# Side-chain changes in a minibinder against a clostridial L7Ae family protein

An arginine stands out at this site on a ribosomal protein L7Ae family protein from Clostridia, placing a positive charge beside a largely nonpolar helical surface. The binder is a helical protein of 86 residues. Every structure and outcome described here is a computational prediction, not a measurement.

Target sequence: MKDNFLQFLALTKGAGKLIEGYNKCEEKIKHGKVFLCILSKSLSENSYKKFKNLCEKKNIKYIYDYDKEELGSILGRKEINVLGVIDSNMSTRLMEIYNANQNNRG

Starting binder: SKRLKELKKKLAKAKSRDEKYSLLAQILLDLAEEGEPIDVKEYLDAFKTFSPYQKSYYVKFIYSLMKNAGGKPPYSYEDLKRIIFQ

Here is the predicted structure of the unmutated complex.
């Protein structure tokens, strides 16, 4: 089930609907439209708080999970800490998968 | 389910590659969640519209869904790749 979230997230990159990187995501959240942020647990506390506040101010949902290597590897990178999904439908499904995975752990 | 039936209707009417790409991903996810078999050959017309880059993501995605369904996947990774890239 965890693989399904990460693999569906990888599909958003294949669709051209994924913003990758701390600075690019910050810019896109401030000046564009992002529907879902993925924030790595590897982020410093200050960086997490920055993106949490920015997302909340813009009414953007976010997931605080996965380490930077997990996120990086499914995207063909060594690591990455911040991702932004710019498609509404795919963002909704990602949240559904994530919530279902958390419930099944219960 | 109603959502699965709606998504399949939308896929049949979809005009752009981007629409087909997103719709098919959601259909496959729903099939897996409902415990329904994934008939990869049913979607060959959609795969033909995708770039090789997009097809590579789909091979990994579908294989992952098949492995997570439990038991033995009906296709090897290489056979799935051949079907999708044909």
């Amino acid at each position: 089930m965890k693989d399904n979230f990460l693999q569906f997230l990888a599909l958003t990159k294949g669709a051209g609907k994924l913003i990758e990187g701390y600075n690019k995501c910050e810019e896109k959240i401030k000046h564009g439209k992002v529907f879902l942020c993925i924030l790595s647990k590897s982020l410093s506390e200050n960086s997490y708080k920055k993106f949490k506040n920015l997302c909340e101010k813009k009414n953007i949902k976010y997931i605080y999970d996965y380490d930077k290597e997990e996120l990086g590897s499914i995207l063909g990178r060594k690591e990455i800490n911040v991702l932004g999904v710019i498609d509404s439908n795919m963002s909704t499904r990602l949240m559904e998968i994530y919530n279902a995975n958390q419930n099944n752990r219960g | 389910s109603k959502r699965l039936k709606e998504l399949k209707k939308k896929l049949a009417k979809a005009k752009s590659r981007d629409e087909k790409y997103s719709l098919l991903a959601q259909i496959l996810l729903d099939l897996a969640e409902e415990g329904e078999p994934i008939d990869v050959k049913e979607y060959l017309d959609a795969f033909k519209t995708f770039s090789p880059y997009q097809k590579s993501y789909y091979v990994k995605f579908i294989y992952s869904l098949m492995k997570n369904a439990g038991g033995k996947p009906p296709y090897s990774y290489e056979d799935l790749k051949r079907i999708i890239f044909q």

The arginine is target R93. Binder helix 2 runs past it, while binder helix 4 lies along target N4 to G14. Each candidate changes the parent, meaning the best binder so far, and is compared with it. Only improvements are carried forward.

## Binder helices 2 and 5

The first candidate, L29M, replaces a leucine that rests against target R93 and I97. Summary for L29M: a neutral change in predicted binding. The methionine keeps I97 and trades R93 for target N4 and F8, suggesting that either flexible nonpolar chain can fill this space.

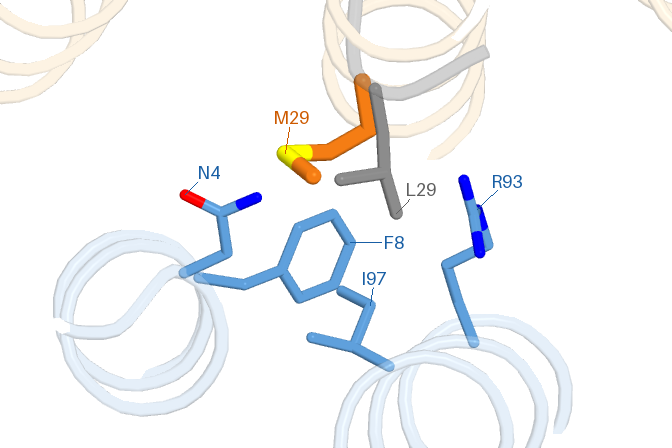
L29M near target N4, F8, R93 and I97, with the old side chain gray, the new one orange and target residues blue. These views use one predicted model apiece and draw its polar contacts as dashes; some don't hold up in repeat predictions, and the text doesn't count them.

D79E lengthens an acidic residue in helix 5 that has no lasting contact with the target. Taken on its own, D79E appears binding-neutral in the prediction. The glutamate also stays clear of the target, so little effect is unsurprising.

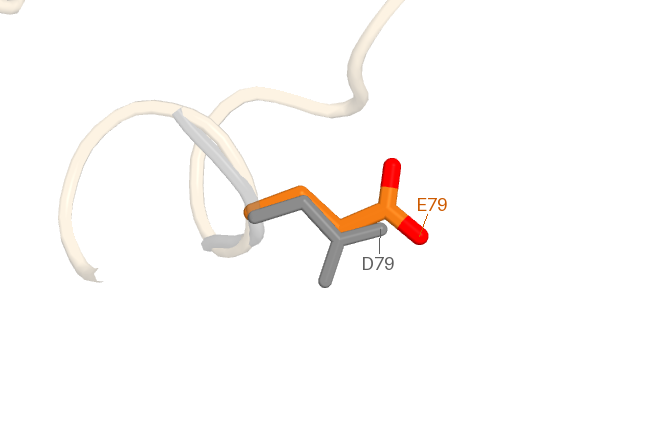
D79E, with no target residue near enough to draw.

L29E/D30N alters both the leucine against target R93 and I97 and the aspartate that forms a salt bridge with R93. Carrying this pair, the binder is predicted to be much weaker than the parent. No reliable binding position emerges. A charge beside I97 and the loss of the salt bridge are both plausible causes, which this candidate cannot separate.

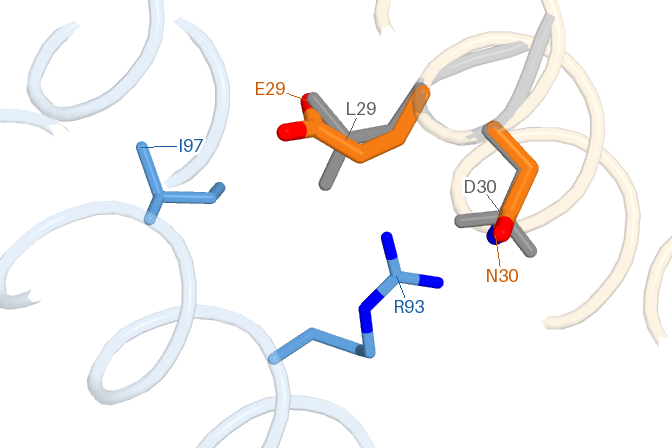
L29E/D30N overlaid on the parent's pose, with target R93 and I97.

## Binder helices 4 and 1

Y57G removes a ring that covers target A10, K13 and G14. Summary for Y57G: a predicted setback. The glycine only grazes target L11. It probably leaves the surface uncovered and may also loosen the binder's helix.

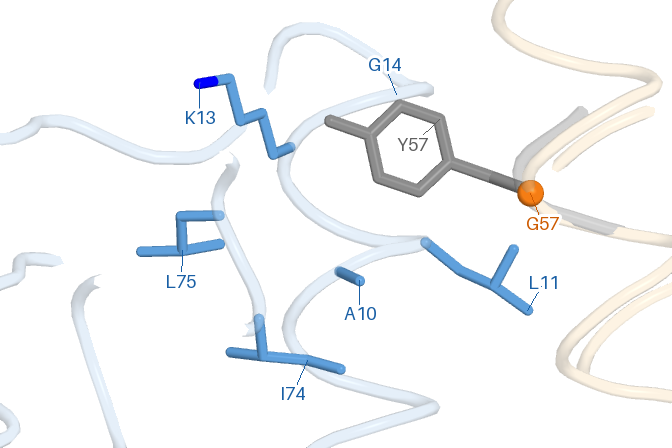
Y57G with target A10, L11, K13 and G14.

Y57V puts a small branched side chain in place of the same ring. On its own, Y57V appears to leave predicted binding about the same. Valine contacts target A10 and L11, which may make up for losing K13 and G14 in this parent.

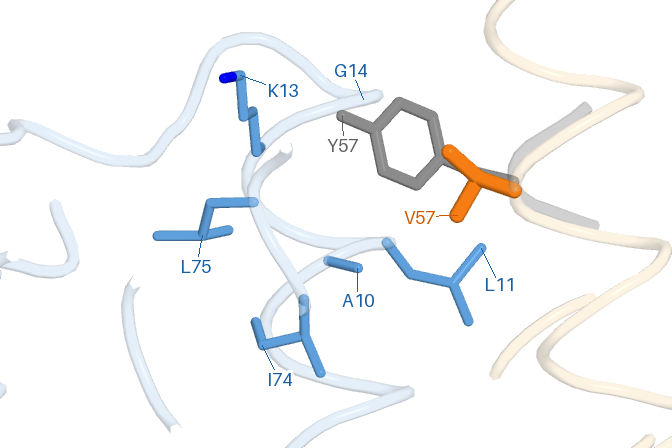
Y57V with target A10, L11, K13 and G14.

R3Q/F61L changes two helices. Binder R3 forms a salt bridge with target E96 while lying near the like charge of R93, and binder F61 sits against target Q7, F8 and L11. With both changes, the binder is expected to be far weaker than the parent. Its placement becomes uncertain, and the lost charge pair, the lost ring or both could be responsible.

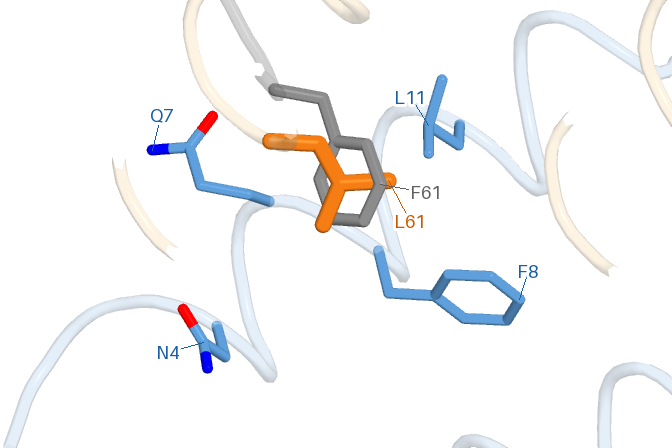
F61L with target N4, Q7, F8 and L11.

## Along binder helix 2

D30L replaces the aspartate paired with target R93. Summary for D30L: a large predicted setback. The model finds no dependable arrangement for the complex. Both candidates lacking D30 fare this way, which suggests that the arginine needs an acidic partner here.

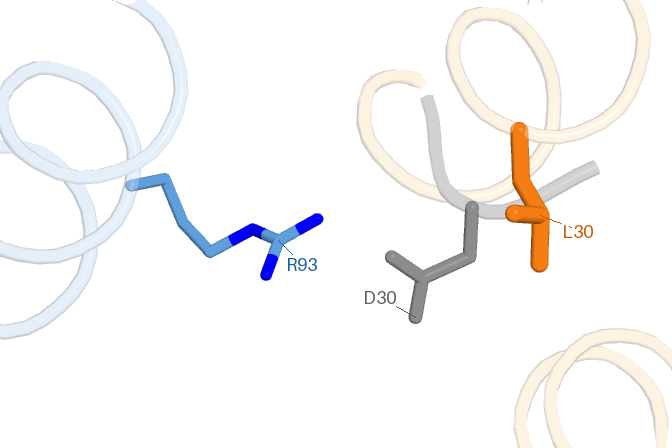
D30L with target R93.

A25L enlarges an alanine that lies against target F8. Taken alone, A25L appears to strongly disfavor binding in the model. The binder no longer docks convincingly, probably because the space beside F8 admits a methyl group but not a leucine.

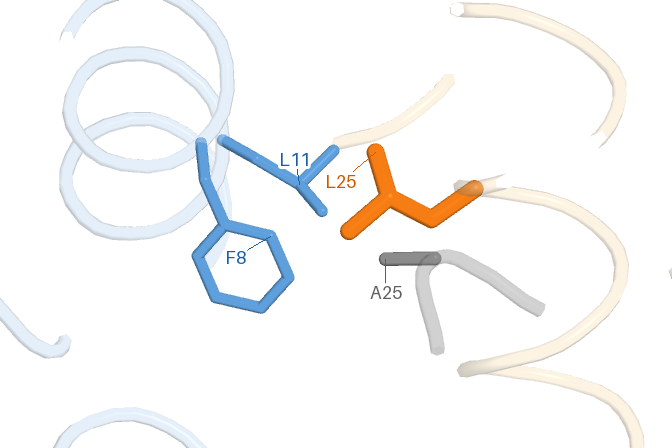
A25L with target F8 and L11.

L29F/Y57E replaces the leucine at target R93 and I97 and the tyrosine over target A10, K13 and G14. Carrying L29F/Y57E, the binder is predicted to be weaker than the parent. The phenylalanine meets target N4 and I97, the glutamate only brushes A10 and L11, and binder S22 gains contact with target M90. A carboxylate seems poorly suited to that nonpolar patch, but neither change is isolated.

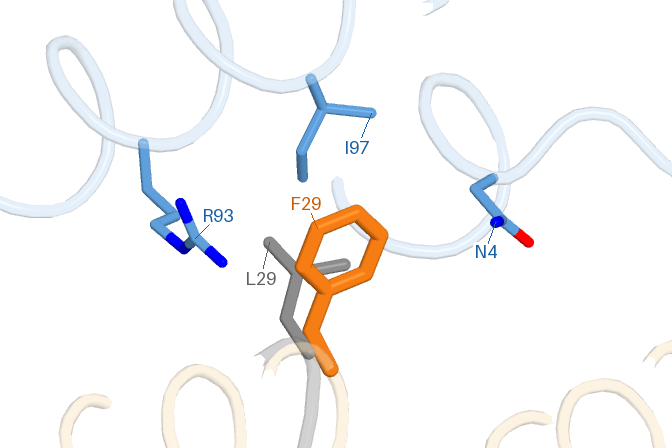
L29F with target N4, R93 and I97.

Y21R replaces a tyrosine that hydrogen-bonds to the backbone of target L11 and nestles against L11, G14 and A15. Summary for Y21R: a major setback for predicted binding. No trustworthy bound structure results. A flexible, charged chain is probably a poor substitute for a flat ring whose hydroxyl reaches the backbone.

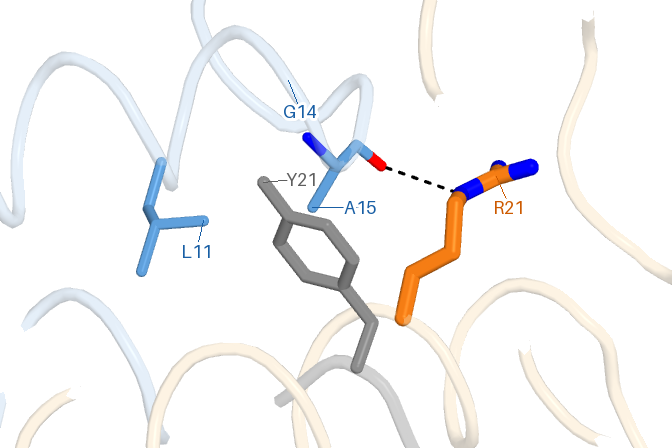
Y21R with target L11, G14 and A15.

S22L replaces a serine that only skims target D87 and M90. Taken on its own, S22L appears to favor predicted binding, and it becomes the parent. Leucine lies against target A15 and M90, probably burying nonpolar surface that serine leaves open. Binder D18 gains contact with target A15 and binder R3 with target R93, while binder L29 loses R93.

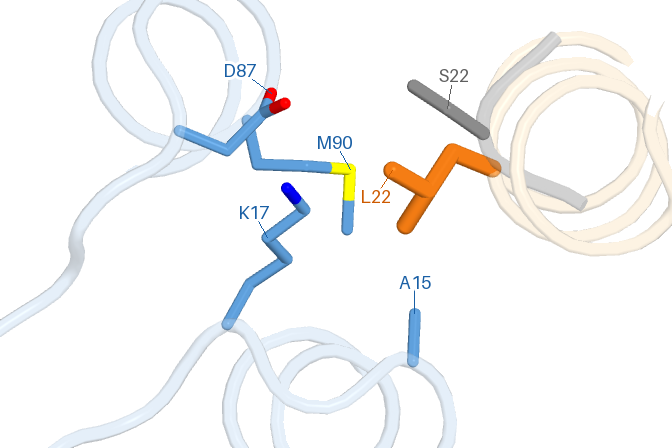
S22L with target A15, K17, D87 and M90.

## Around target L11 and the binder's periphery

Y58E replaces a tyrosine that leans on target L11. Carrying Y58E, the binder is expected to be weaker than the parent. The glutamate scarcely reaches L11, and binder Y21 loses its backbone hydrogen bond. Binder Y57 gains a hydrogen bond to the backbone of target I74 but leaves K13, and binder R3 slips off target R93. Putting a charge beside L11 seems to disturb the neighboring contacts.

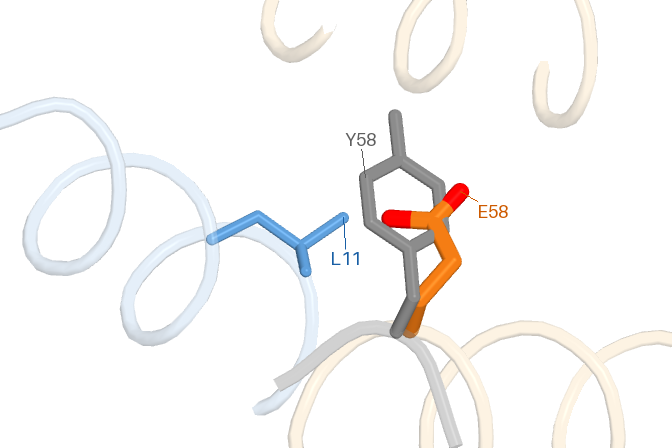
Y58E with target L11.

K5R exchanges basic residues at a helix 1 position with no persistent target contact. Summary for K5R: a predicted setback. The arginine makes no steady contact either, although binder R3 and D18 lose their packing with target R93 and A15, respectively. Local contacts do not explain this result.

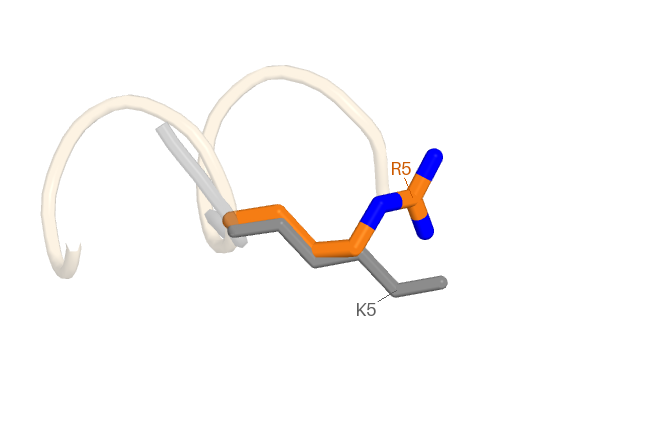
K5R, with no target residue near enough to draw.

Y21H puts a smaller ring in place of the tyrosine that bonds to the target L11 backbone and contacts L11, G14 and A15. By itself, Y21H appears to disfavor binding in the prediction. Histidine touches target L11, A15 and M90 without the hydrogen bond, and the binder shifts. Binder R3 loses its target E96 salt bridge and R93 packing. Binder D18 leaves target A15 for M90 and a salt bridge with K17, close to the like-charged D87. As with arginine at position 21, the missing ring and hydroxyl of tyrosine are the likely cause.

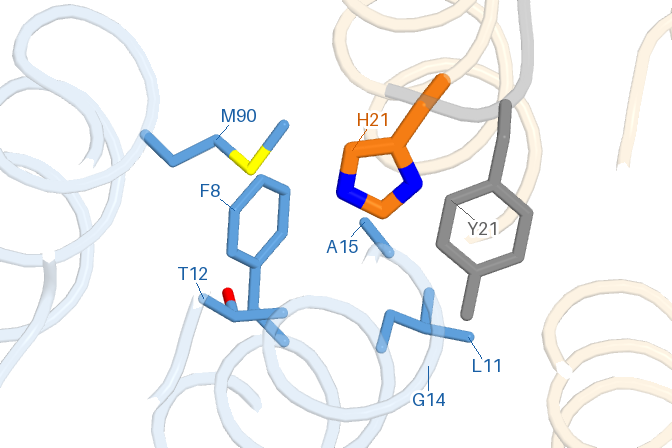
Y21H with target L11, G14, A15 and M90.

L29M/D79E combines two earlier changes. In this parent, binder L29 contacts target F8 and I97, and D79 remains away from the target. Carrying the pair, the binder is predicted to be stronger, and it becomes the new parent. Methionine keeps the same partners, glutamate has none, and binder Q26 loses its packing with target R93. The contacts do not account for the gain, and neither change can take the credit, since each was neutral alone in the starting binder.

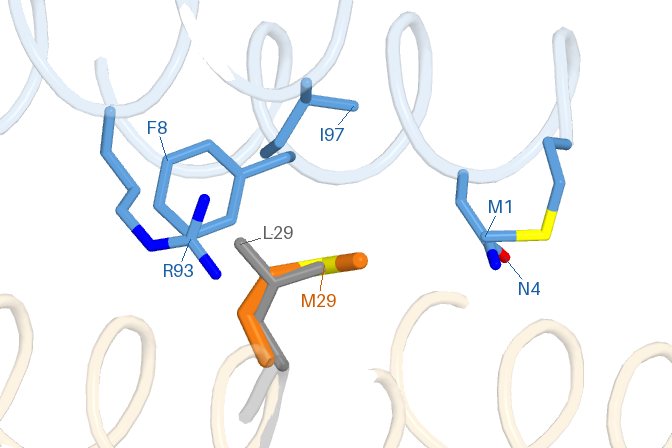
L29M with target M1, N4, F8, R93 and I97.

## Binder helix 4 and position 26

Y57V/S64G replaces the tyrosine over target A10, K13 and G14 and a serine that now hydrogen-bonds to target N4. Summary for Y57V/S64G: a large predicted setback. Valine meets target A10 and L11, while glycine holds no steady contact. Binder L65 loses target N4 and binder Q26 loses target M90, though binder M29 gains target R93. Thinner contact at two points along helix 4 may be responsible.

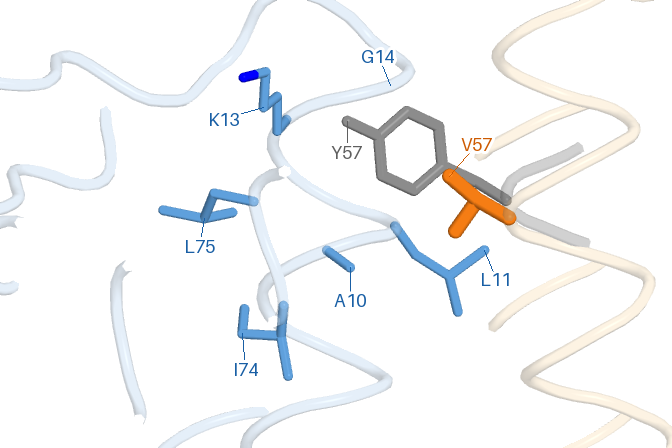
Y57V, paired here with S64G, beside target A10, L11, K13 and G14.

S64G alone removes the hydroxyl that bonds to target N4. Taken on its own, S64G appears to disfavor predicted binding. Glycine makes only glancing contact with target Q7, and binder L65 again loses N4. The serine probably helps secure this end of the helix.

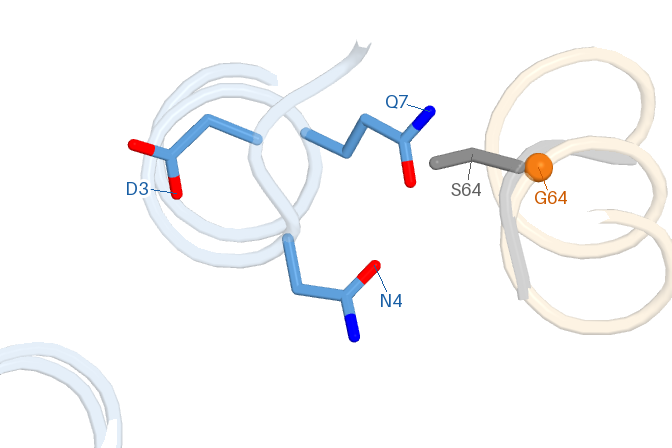
S64G with target D3, N4 and Q7.

Q26N/Y57V shortens a glutamine resting on target M90 and replaces the tyrosine over target A10, K13 and G14. Carrying Q26N/Y57V, the binder is expected to be weaker than the parent. Asparagine hydrogen-bonds to target N89 and R93, with an additional backbone bond and packing at R93, and valine again meets A10 and L11. Binder R3 loses its packing with target R93, and binder L22 loses target A15. The new polar contacts apparently do not offset the losses.

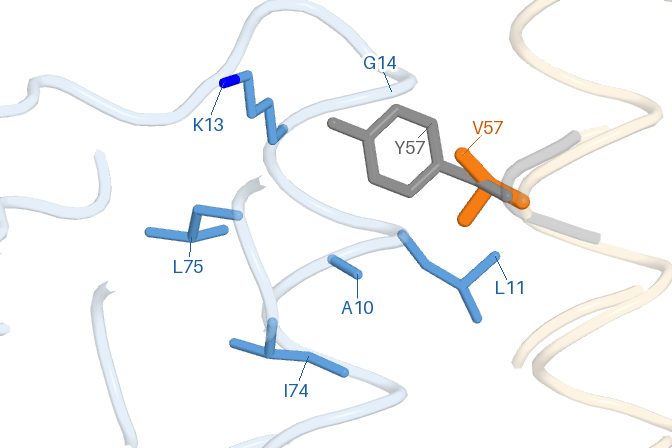
Y57V, paired here with Q26N, beside target A10, L11, K13 and G14.

Y57V alone removes the ring from target A10, K13 and G14 in the current parent. Summary for Y57V: a large predicted setback. Valine contacts target A10 and L11 just as it did when the change was neutral, so these contacts do not explain the difference. The ring's value seems to depend on the rest of the binder. The milder loss with Q26N/Y57V suggests that the asparagine partly compensates.

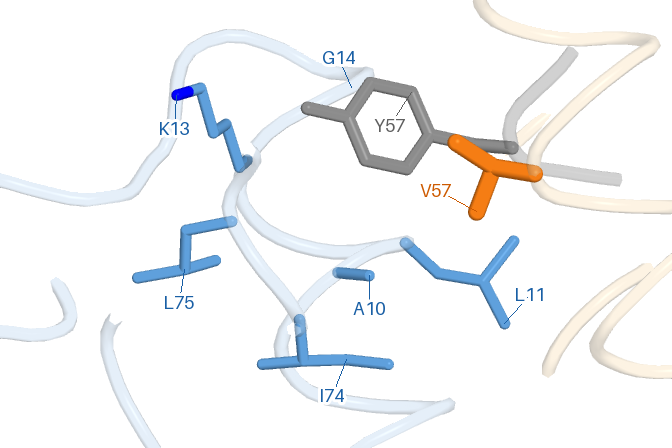
Y57V with target A10, L11, K13 and G14.

## The complex and what the target wants

The best design carries S22L/L29M/D79E. It is predicted to bind far better than the starting binder, with a confidently modelled interface.

Final binder: SKRLKELKKKLAKAKSRDEKYLLLAQILMDLAEEGEPIDVKEYLDAFKTFSPYQKSYYVKFIYSLMKNAGGKPPYSYEELKRIIFQ

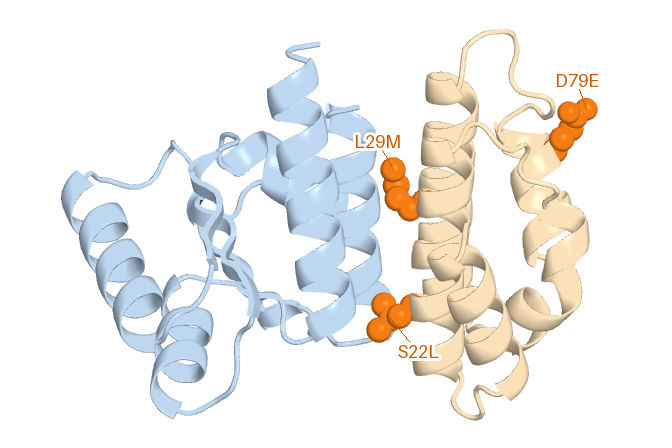
The whole final complex, with the target pale blue, the binder pale orange and side chains that differ from the start as orange spheres.

The predictions favor aromatic cover over the target's stretch from Q7 to A15. Binder Y21 supplies both a ring and a hydrogen bond to the target backbone, and Y57 and Y58 extend the cover. F61 belongs to this group, although it is changed only together with R3. On helix 2, the favored side chains are leucine at 22 against target A15 and M90, a small residue at 25 beside target F8, and methionine or leucine at 29 against target I97.

Polar contacts border this surface. Target R93 favors an acid at binder position 30, and binder E33 also pairs with it in the final model. Binder S64 and N68 hydrogen-bond to target N4, and binder R3 pairs with target E96.

The predictions argue against charges at binder positions 21 and 58, bulk at 25, loss of the acid at 30, and glycine at 57 or 64. They also caution against assuming that a change neutral in one parent stays neutral in another.